How can a nanobody grip a largely helical surface where small residues and hydrophobic side chains lie among charged and polar ones? It has to cover the greasy parts while leaving buried polar groups with partners. The target here is the PTS family cellobiose porter component IIA from the Terrabacteria group. All structures and binding outcomes below are predicted, not measured.

Target sequence: MEGIESVAFQIIASVGSARSYYIEAIQAAKQGQIKRAKEMVAEGEKEFIQGHHAHAGLIQKEAANESVHLNLILMHAEDQLMSAEGFKIVAEEFIDAYERFEKLESRLS

Starting nanobody: QLQLVESGGGLVQAGGSMRLSCAASRNDGIDFIGWHRQAPGKQRELVAKIDDGGTDYADSVKGRFTISRDNTKNTVYLQMNSLKVEDTAVYYCLAYLLEFGLAYWGQGTQVTVSS

This is the structural model for those sequences.
Amino acid sequence: MEGIESVAFQIIASVGSARSYYIEAIQAAKQGQIKRAKEMVAEGEKEFIQGHHAHAGLIQKEAANESVHLNLILMHAEDQLMSAEGFKIVAEEFIDAYERFEKLESRLS
Amino acid sequence: QLQLVESGGGLVQAGGSMRLSCAASRNDGIDFIGWHRQAPGKQRELVAKIDDGGTDYADSVKGRFTISRDNTKNTVYLQMNSLKVEDTAVYYCLAYLLEFGLAYWGQGTQVTVSS
Repeated sequence: MEGIESVAFQIIASVGSARSYYIEAIQAAKQGQIKRAKEMVAEGEKEFIQGHHAHAGLIQKEAANESVHLNLILMHAEDQLMSAEGFKIVAEEFIDAYERFEKLESRLS
Repeated sequence: QLQLVESGGGLVQAGGSMRLSCAASRNDGIDFIGWHRQAPGKQRELVAKIDDGGTDYADSVKGRFTISRDNTKNTVYLQMNSLKVEDTAVYYCLAYLLEFGLAYWGQGTQVTVSS
């Protein structure tokens, strides 16, 4: 397993974990577990930062070597990075929405 | 949604062997399973992975470690032979699901190789 491929899998693992946390945070918020949902987003951010650092290191190394040899696993790592940033925003918005729903529902009963 | 439980770690002398197990709560949707390790003060590194296309290994463990799976038990194994002190680490199992790009870690199992 080569160095670039190994780094790509490291990015995928960290970022995939971040996405898992963000999606599960939405589910927790849906069930009224707002505090747990916010904690899960924070855990996802920790995982995302590790993936982002590995990605930045890869970019710096490849910039010093002229060309980038693209393969599917590296391209997948890139698309998962971008998607994880999006999922964080979505998770935060849903958490806010479900928190407001709980407050509204408590006033109606 | 997916839970992974590692087992089989412990203390072993250099040159010895050990087998780690990673039990998954389900097997549907998993595209690959990998073993990672993290030594004190180091970053997590991929050690071995298995998918429907086969297996692959980090250069540092090729010829010494073997990954395999038993789909009837939803379990992936890492057979570690000719262990070295530098193999000392917490070993983590990871499952990756390409659909939605989800990954799940186990809590890890400690492997300590004494000289």

Residues are numbered sequentially along each chain, not by an antibody scheme. Each variant is made from, and compared with, the incumbent, the best design so far. Mutations carry forward only where stated.

## Variant 1: p.Tyr96Phe

Problem: The binder's CDR3 Tyr96 rests against target Ile12 and hydrogen-bonds to His76. What happens when p.Tyr96Phe removes its hydroxyl?

Solution: The variant scores far below the incumbent. No reliable complex emerges, suggesting that the hydroxyl's bond helps anchor the loop.

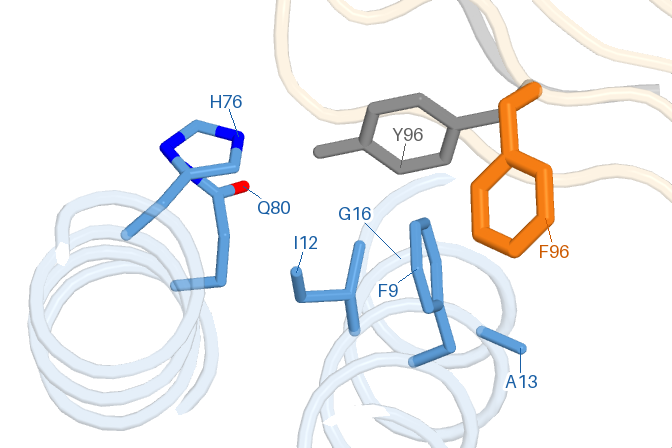
The p.Tyr96Phe site, with the old side chain gray, the new one orange, and target residues including Ile12 and His76 blue. Only one of the repeated predictions is pictured each time, with dashes for its possible hydrogen bonds; a bond that most other predictions lack is treated as absent in the text.

## Variant 2: p.Ala58Val

Problem: In the binder's CDR2, Ala58 grazes target Met1. How does the branched side chain of p.Ala58Val fare?

Solution: It is predicted to strengthen binding, and this variant becomes the incumbent. Val58 only brushes target Ser6, so the contacts offer little explanation.

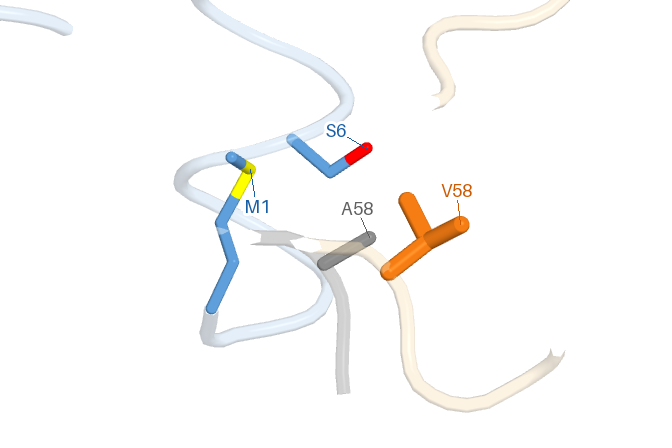
The p.Ala58Val site with target Met1 and Ser6.

## Variant 3: p.Tyr57Phe

Problem: The neighboring CDR2 residue, Tyr57, now has only marginal contact with target Met1. What does p.Tyr57Phe do?

Solution: Predicted binding is about the same, and the incumbent stays. Phe57 makes a backbone-to-backbone hydrogen bond with target Met1, which needs no hydroxyl.

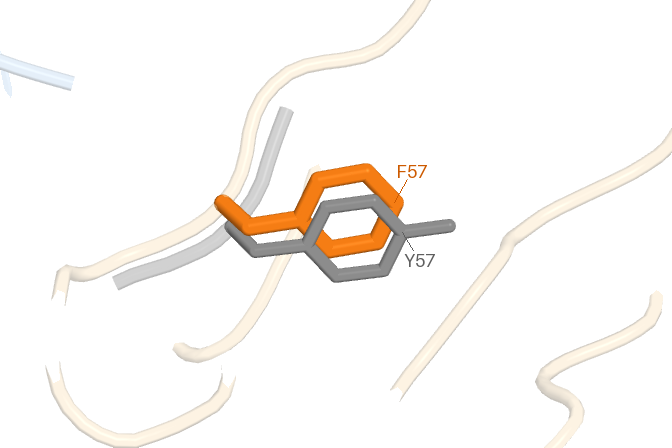
The binder's p.Tyr57Phe site, with no target residue near enough to draw.

## Variant 4: p.Gly101Leu

Problem: The backbone of CDR3 Gly101 hydrogen-bonds to target Arg19. What follows when p.Gly101Leu adds a hydrophobic side chain?

Solution: The modelled interaction gets much weaker, with no dependable binding pose. The loop may need glycine's small size or its unusual backbone freedom.

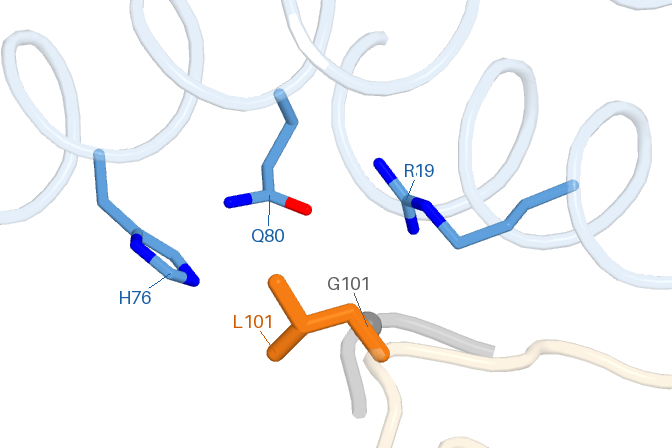
The p.Gly101Leu site with target Arg19, His76 and Gln80.

## Variant 5: p.Lys49Phe

Problem: Lys49 in CDR2 lies against target Met1 and Phe9. How does an aromatic ring, p.Lys49Phe, compare?

Solution: It is computed to be very unfavorable, and the binder cannot be placed with confidence. Despite the hydrophobic neighbors, a rigid ring may not fit where lysine's flexible chain does.

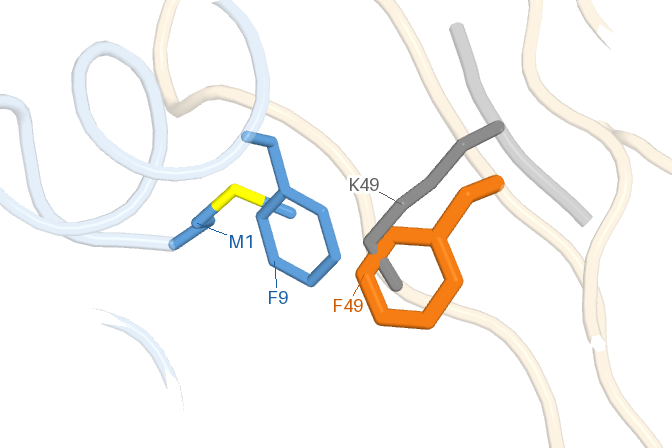
The p.Lys49Phe site with target Met1 and Phe9.

## Variant 6: p.Tyr96Trp

Problem: Binder Tyr96 contacts target Ile12 and His76, hydrogen-bonding to the latter. What does the larger ring of p.Tyr96Trp do?

Solution: This variant is expected to be a weaker binder. Trp96 touches target Ile12, Gly16 and Gln80 but lacks the His76 bond. Binder Leu98 also loses target His76, and binder Ala103 loses target Ala13 and Ser17, suggesting that the ring displaces the loop.

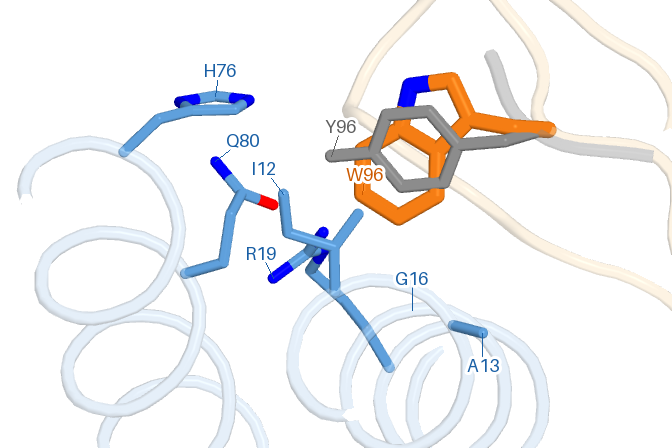
The p.Tyr96Trp site with target Ile12, Gly16, His76 and Gln80.

## Variant 7: p.Ala103Asn

Problem: CDR3 Ala103 nestles against target Ala13, Gly16 and Ser17, while its backbone hydrogen-bonds to Gly16 and Ser20. How does the polar p.Ala103Asn fare?

Solution: It scores far below the incumbent and yields no convincing complex. With the two backbones so close, there is probably no room for an amide side chain.

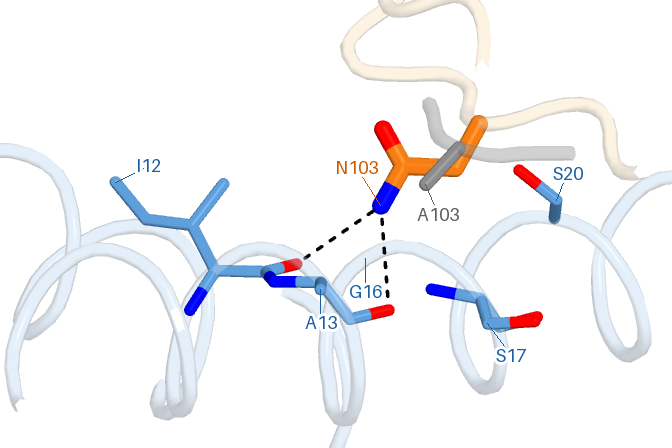
The p.Ala103Asn site with target Ala13, Gly16, Ser17 and Ser20.

## Variant 8: p.Tyr96Phe

Problem: With Val58 in the binder, Tyr96 touches target Ile12 and both contacts and hydrogen-bonds to His76. What does p.Tyr96Phe do in this background?

Solution: Again it is predicted to weaken binding greatly, leaving no reliable pose. Neither aromatic substitute matches tyrosine, which points to the hydroxyl.

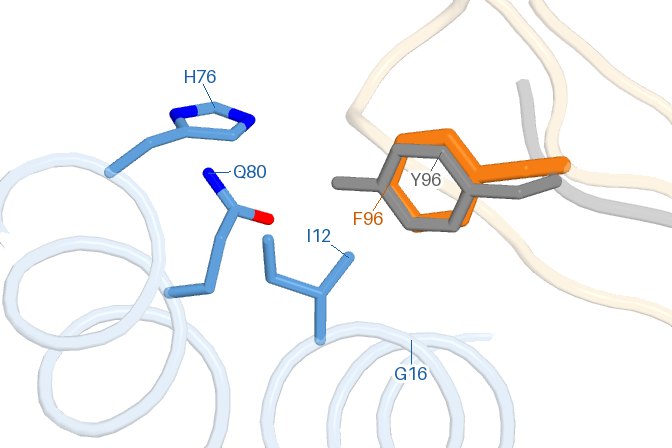
The p.Tyr96Phe site with target Ile12, Gly16, His76 and Gln80.

## Variant 9: p.Leu94Gln

Problem: Leu94, at the base of CDR3, contacts target Ala13. What comes of p.Leu94Gln, similar in size but polar?

Solution: The modelled interaction gets weaker. Gln94 still reaches target Ala13, but binder Trp105 loses a hydrogen bond to target Glu47. An amide is probably a poorer partner for alanine's methyl group.

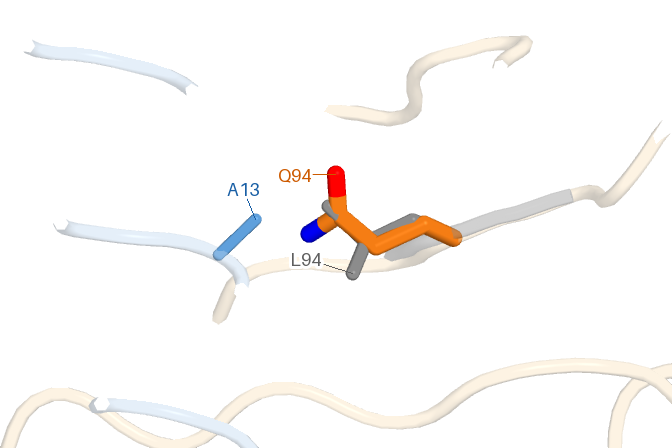
The p.Leu94Gln site with target Ala13.

## Variant 10: p.Ala103Val

Problem: Binder Ala103 sits against target Ala13, Gly16 and Ser17. How does p.Ala103Val, which adds two nonpolar methyl groups, perform?

Solution: The mutation is computed to be highly unfavorable. No trustworthy pose remains, as with asparagine, so size is a likelier cause than polarity.

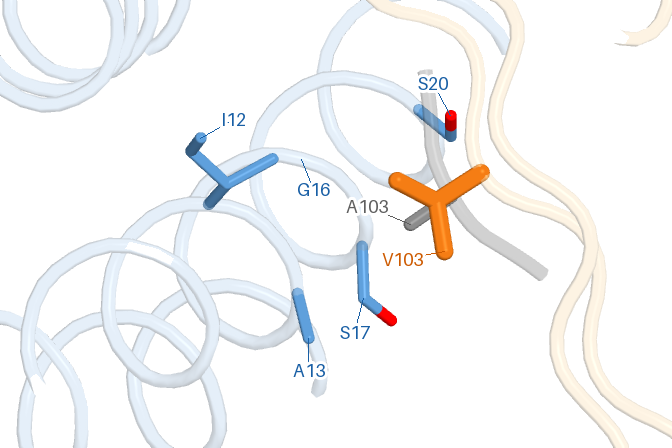
The p.Ala103Val site with target Ala13, Gly16 and Ser17.

## Variant 11: p.Leu94Ala

Problem: What happens when p.Leu94Ala shortens the binder side chain that meets target Ala13?

Solution: A much weaker binder is expected, and its placement is uncertain. Taken with the glutamine result, this suggests that the position needs both reach and hydrophobicity.

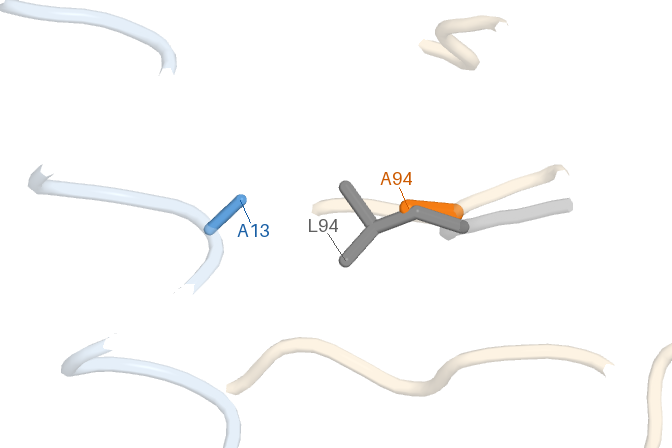
The p.Leu94Ala site with target Ala13.

## Variant 12: p.Asp31Ser

Problem: Asp31 in CDR1 has no consistent contact with the target. What is the effect of removing its charge with p.Asp31Ser?

Solution: The variant scores above the incumbent and replaces it. Ser31 makes no lasting contact either, so any explanation, such as altered charge or loop shape, is speculative.

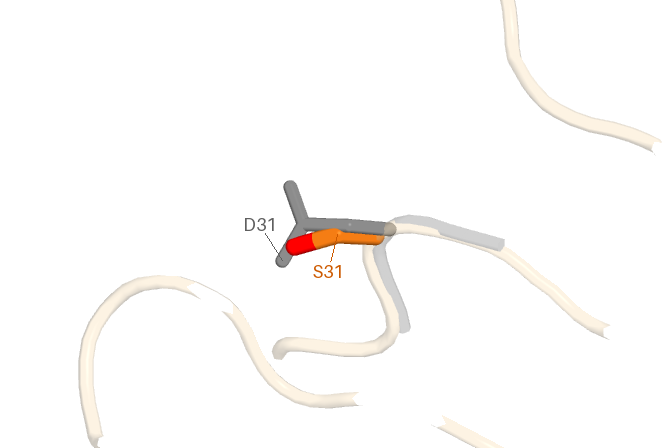
The binder's p.Asp31Ser site, with no target residue near enough to draw.

## Variant 13: p.Leu102Thr

Problem: CDR3 Leu102 lies across target Arg19 and Ser20. How does the shorter, more polar p.Leu102Thr compare?

Solution: It is predicted to weaken binding. Thr102 keeps the contact with target Ser20 but loses Arg19. Leucine probably covers the hydrocarbon part of arginine, a useful packing surface despite the charged tip.

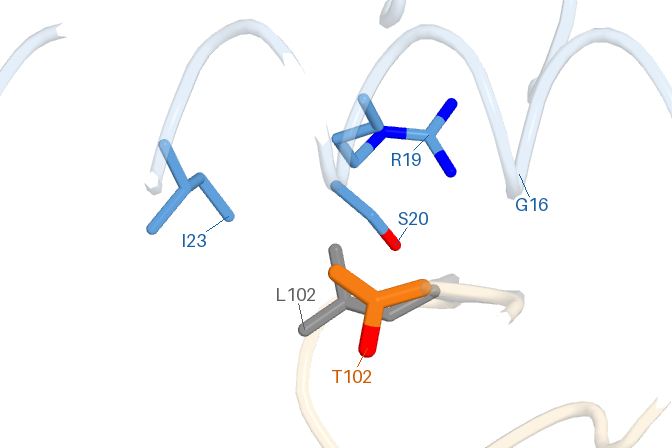
The p.Leu102Thr site with target Gly16, Arg19, Ser20 and Ile23.

## Variant 14: p.Phe32Arg

Problem: Phe32 in CDR1 meets target Phe9 and Ile12. What does the long, cationic side chain of p.Phe32Arg do?

Solution: The modelled interaction gets far weaker, with no credible complex. The likely cost is trading a hydrophobic ring for a charge against a nonpolar patch.

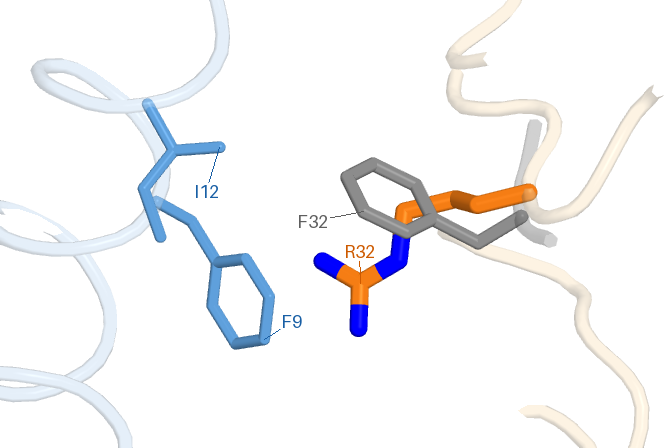
The p.Phe32Arg site with target Phe9 and Ile12.

## Variant 15: p.Tyr57Phe

Problem: In the incumbent, now carrying Ser31 and Val58, Tyr57 shares a backbone hydrogen bond with target Met1. How does p.Tyr57Phe fare here?

Solution: This time it is computed to be favorable and joins the incumbent. The backbone bond persists, and framework Leu46 gains contact with target Gln10, perhaps through a small repositioning. The same mutation is neutral without Ser31, so its benefit may depend on background.

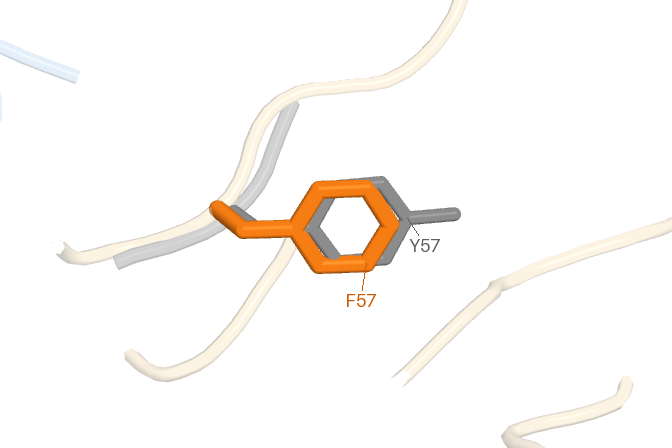
The binder's p.Tyr57Phe site, with no target residue close enough to show.

## Variant 16: p.Gly101Ser

Problem: Binder Gly101 bonds through its backbone to target Arg19. What does a small polar side chain, p.Gly101Ser, change?

Solution: The variant scores far below the incumbent. The Arg19 bond survives, but binder Leu46 and Leu98 lose target Gln10 and His76, respectively. Since serine and leucine are both costly, the loop plausibly needs a conformation that favors glycine.

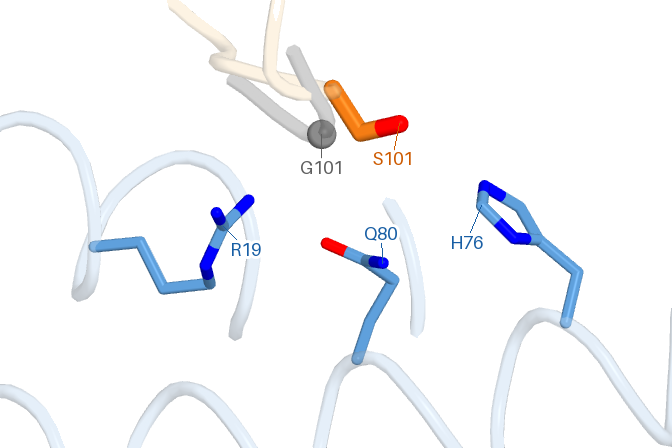
The p.Gly101Ser site with target Arg19, His76 and Gln80.

## Variant 17: p.Phe100Leu

Problem: CDR3 Phe100 also hydrogen-bonds to target Arg19 through its backbone. What follows from replacing its ring with p.Phe100Leu?

Solution: Predicted binding is essentially unchanged, and the incumbent stays. Leu100 keeps the bond, suggesting that the ring itself contributes little.

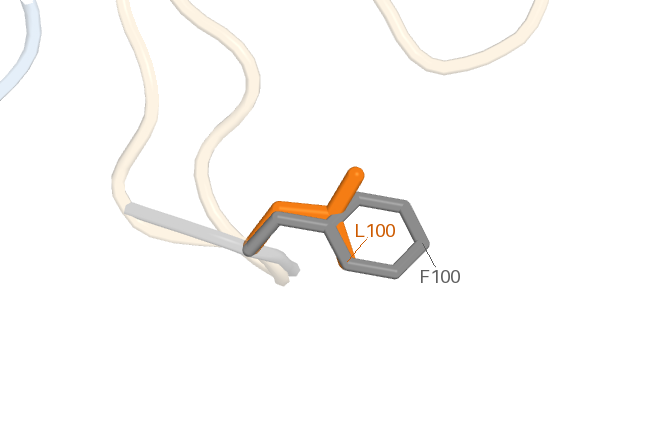
The binder's p.Phe100Leu site, with no target residue close enough to show.

## Variant 18: p.Ala103Thr

Problem: Binder Ala103 touches target Ala13, Gly16 and Ser17. How does p.Ala103Thr, adding a methyl and a hydroxyl, fare?

Solution: It is expected to be a much weaker binder. Thr103 keeps alanine's contacts and adds hydrogen bonds to the backbone of target Ile12 and Ala13. However, binder Leu94, Tyr104 and Trp105 lose their respective interactions with target Ala13, Ser20 and Glu47. The added bulk probably pries the surrounding interface apart.

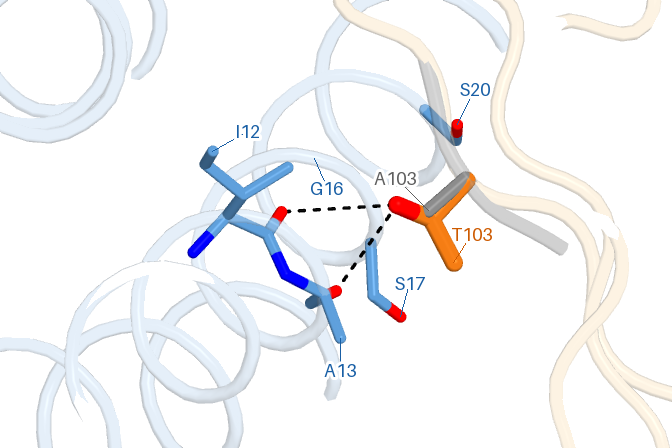
The p.Ala103Thr site with target Ile12, Ala13, Gly16, Ser17 and Ser20.

## What the predictions favor

The best design combines p.Asp31Ser, p.Tyr57Phe and p.Ala58Val. It scores far above the start, and its interface is predicted with moderate confidence.

Final nanobody: QLQLVESGGGLVQAGGSMRLSCAASRNDGISFIGWHRQAPGKQRELVAKIDDGGTDFVDSVKGRFTISRDNTKNTVYLQMNSLKVEDTAVYYCLAYLLEFGLAYWGQGTQVTVSS

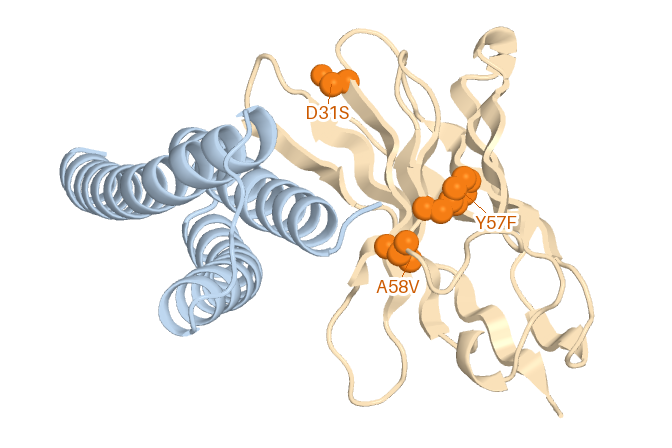
The final complex, with the target pale blue, the binder pale orange, and side chains that differ from the start as orange spheres.

The predictions favor a CDR3 that fits closely against the target's helices. In the binder, that means Ala103 against target Gly16, Tyr96 with its hydroxyl bonded to target His76, and glycine at 101. Leucine is preferred at 94, facing target Ala13, and at 102, across target Arg19 and Ser20. Position 100 bonds through its backbone and accepts phenylalanine or leucine.

Around target Phe9, the models favor the binder's aromatic Phe32 and flexible Lys49. Framework Arg44 forms a salt bridge with target Glu47, and Leu46 and Trp105 add packing, though no variant tests these three. The predicted gains lie at the margins, with serine at binder position 31, phenylalanine at 57 and valine at 58.

In the binder, the predictions argue against enlarging Ala103, adding a side chain at 101, replacing Tyr96, making Leu94 or Leu102 shorter or more polar, and placing arginine at 32 or phenylalanine at 49.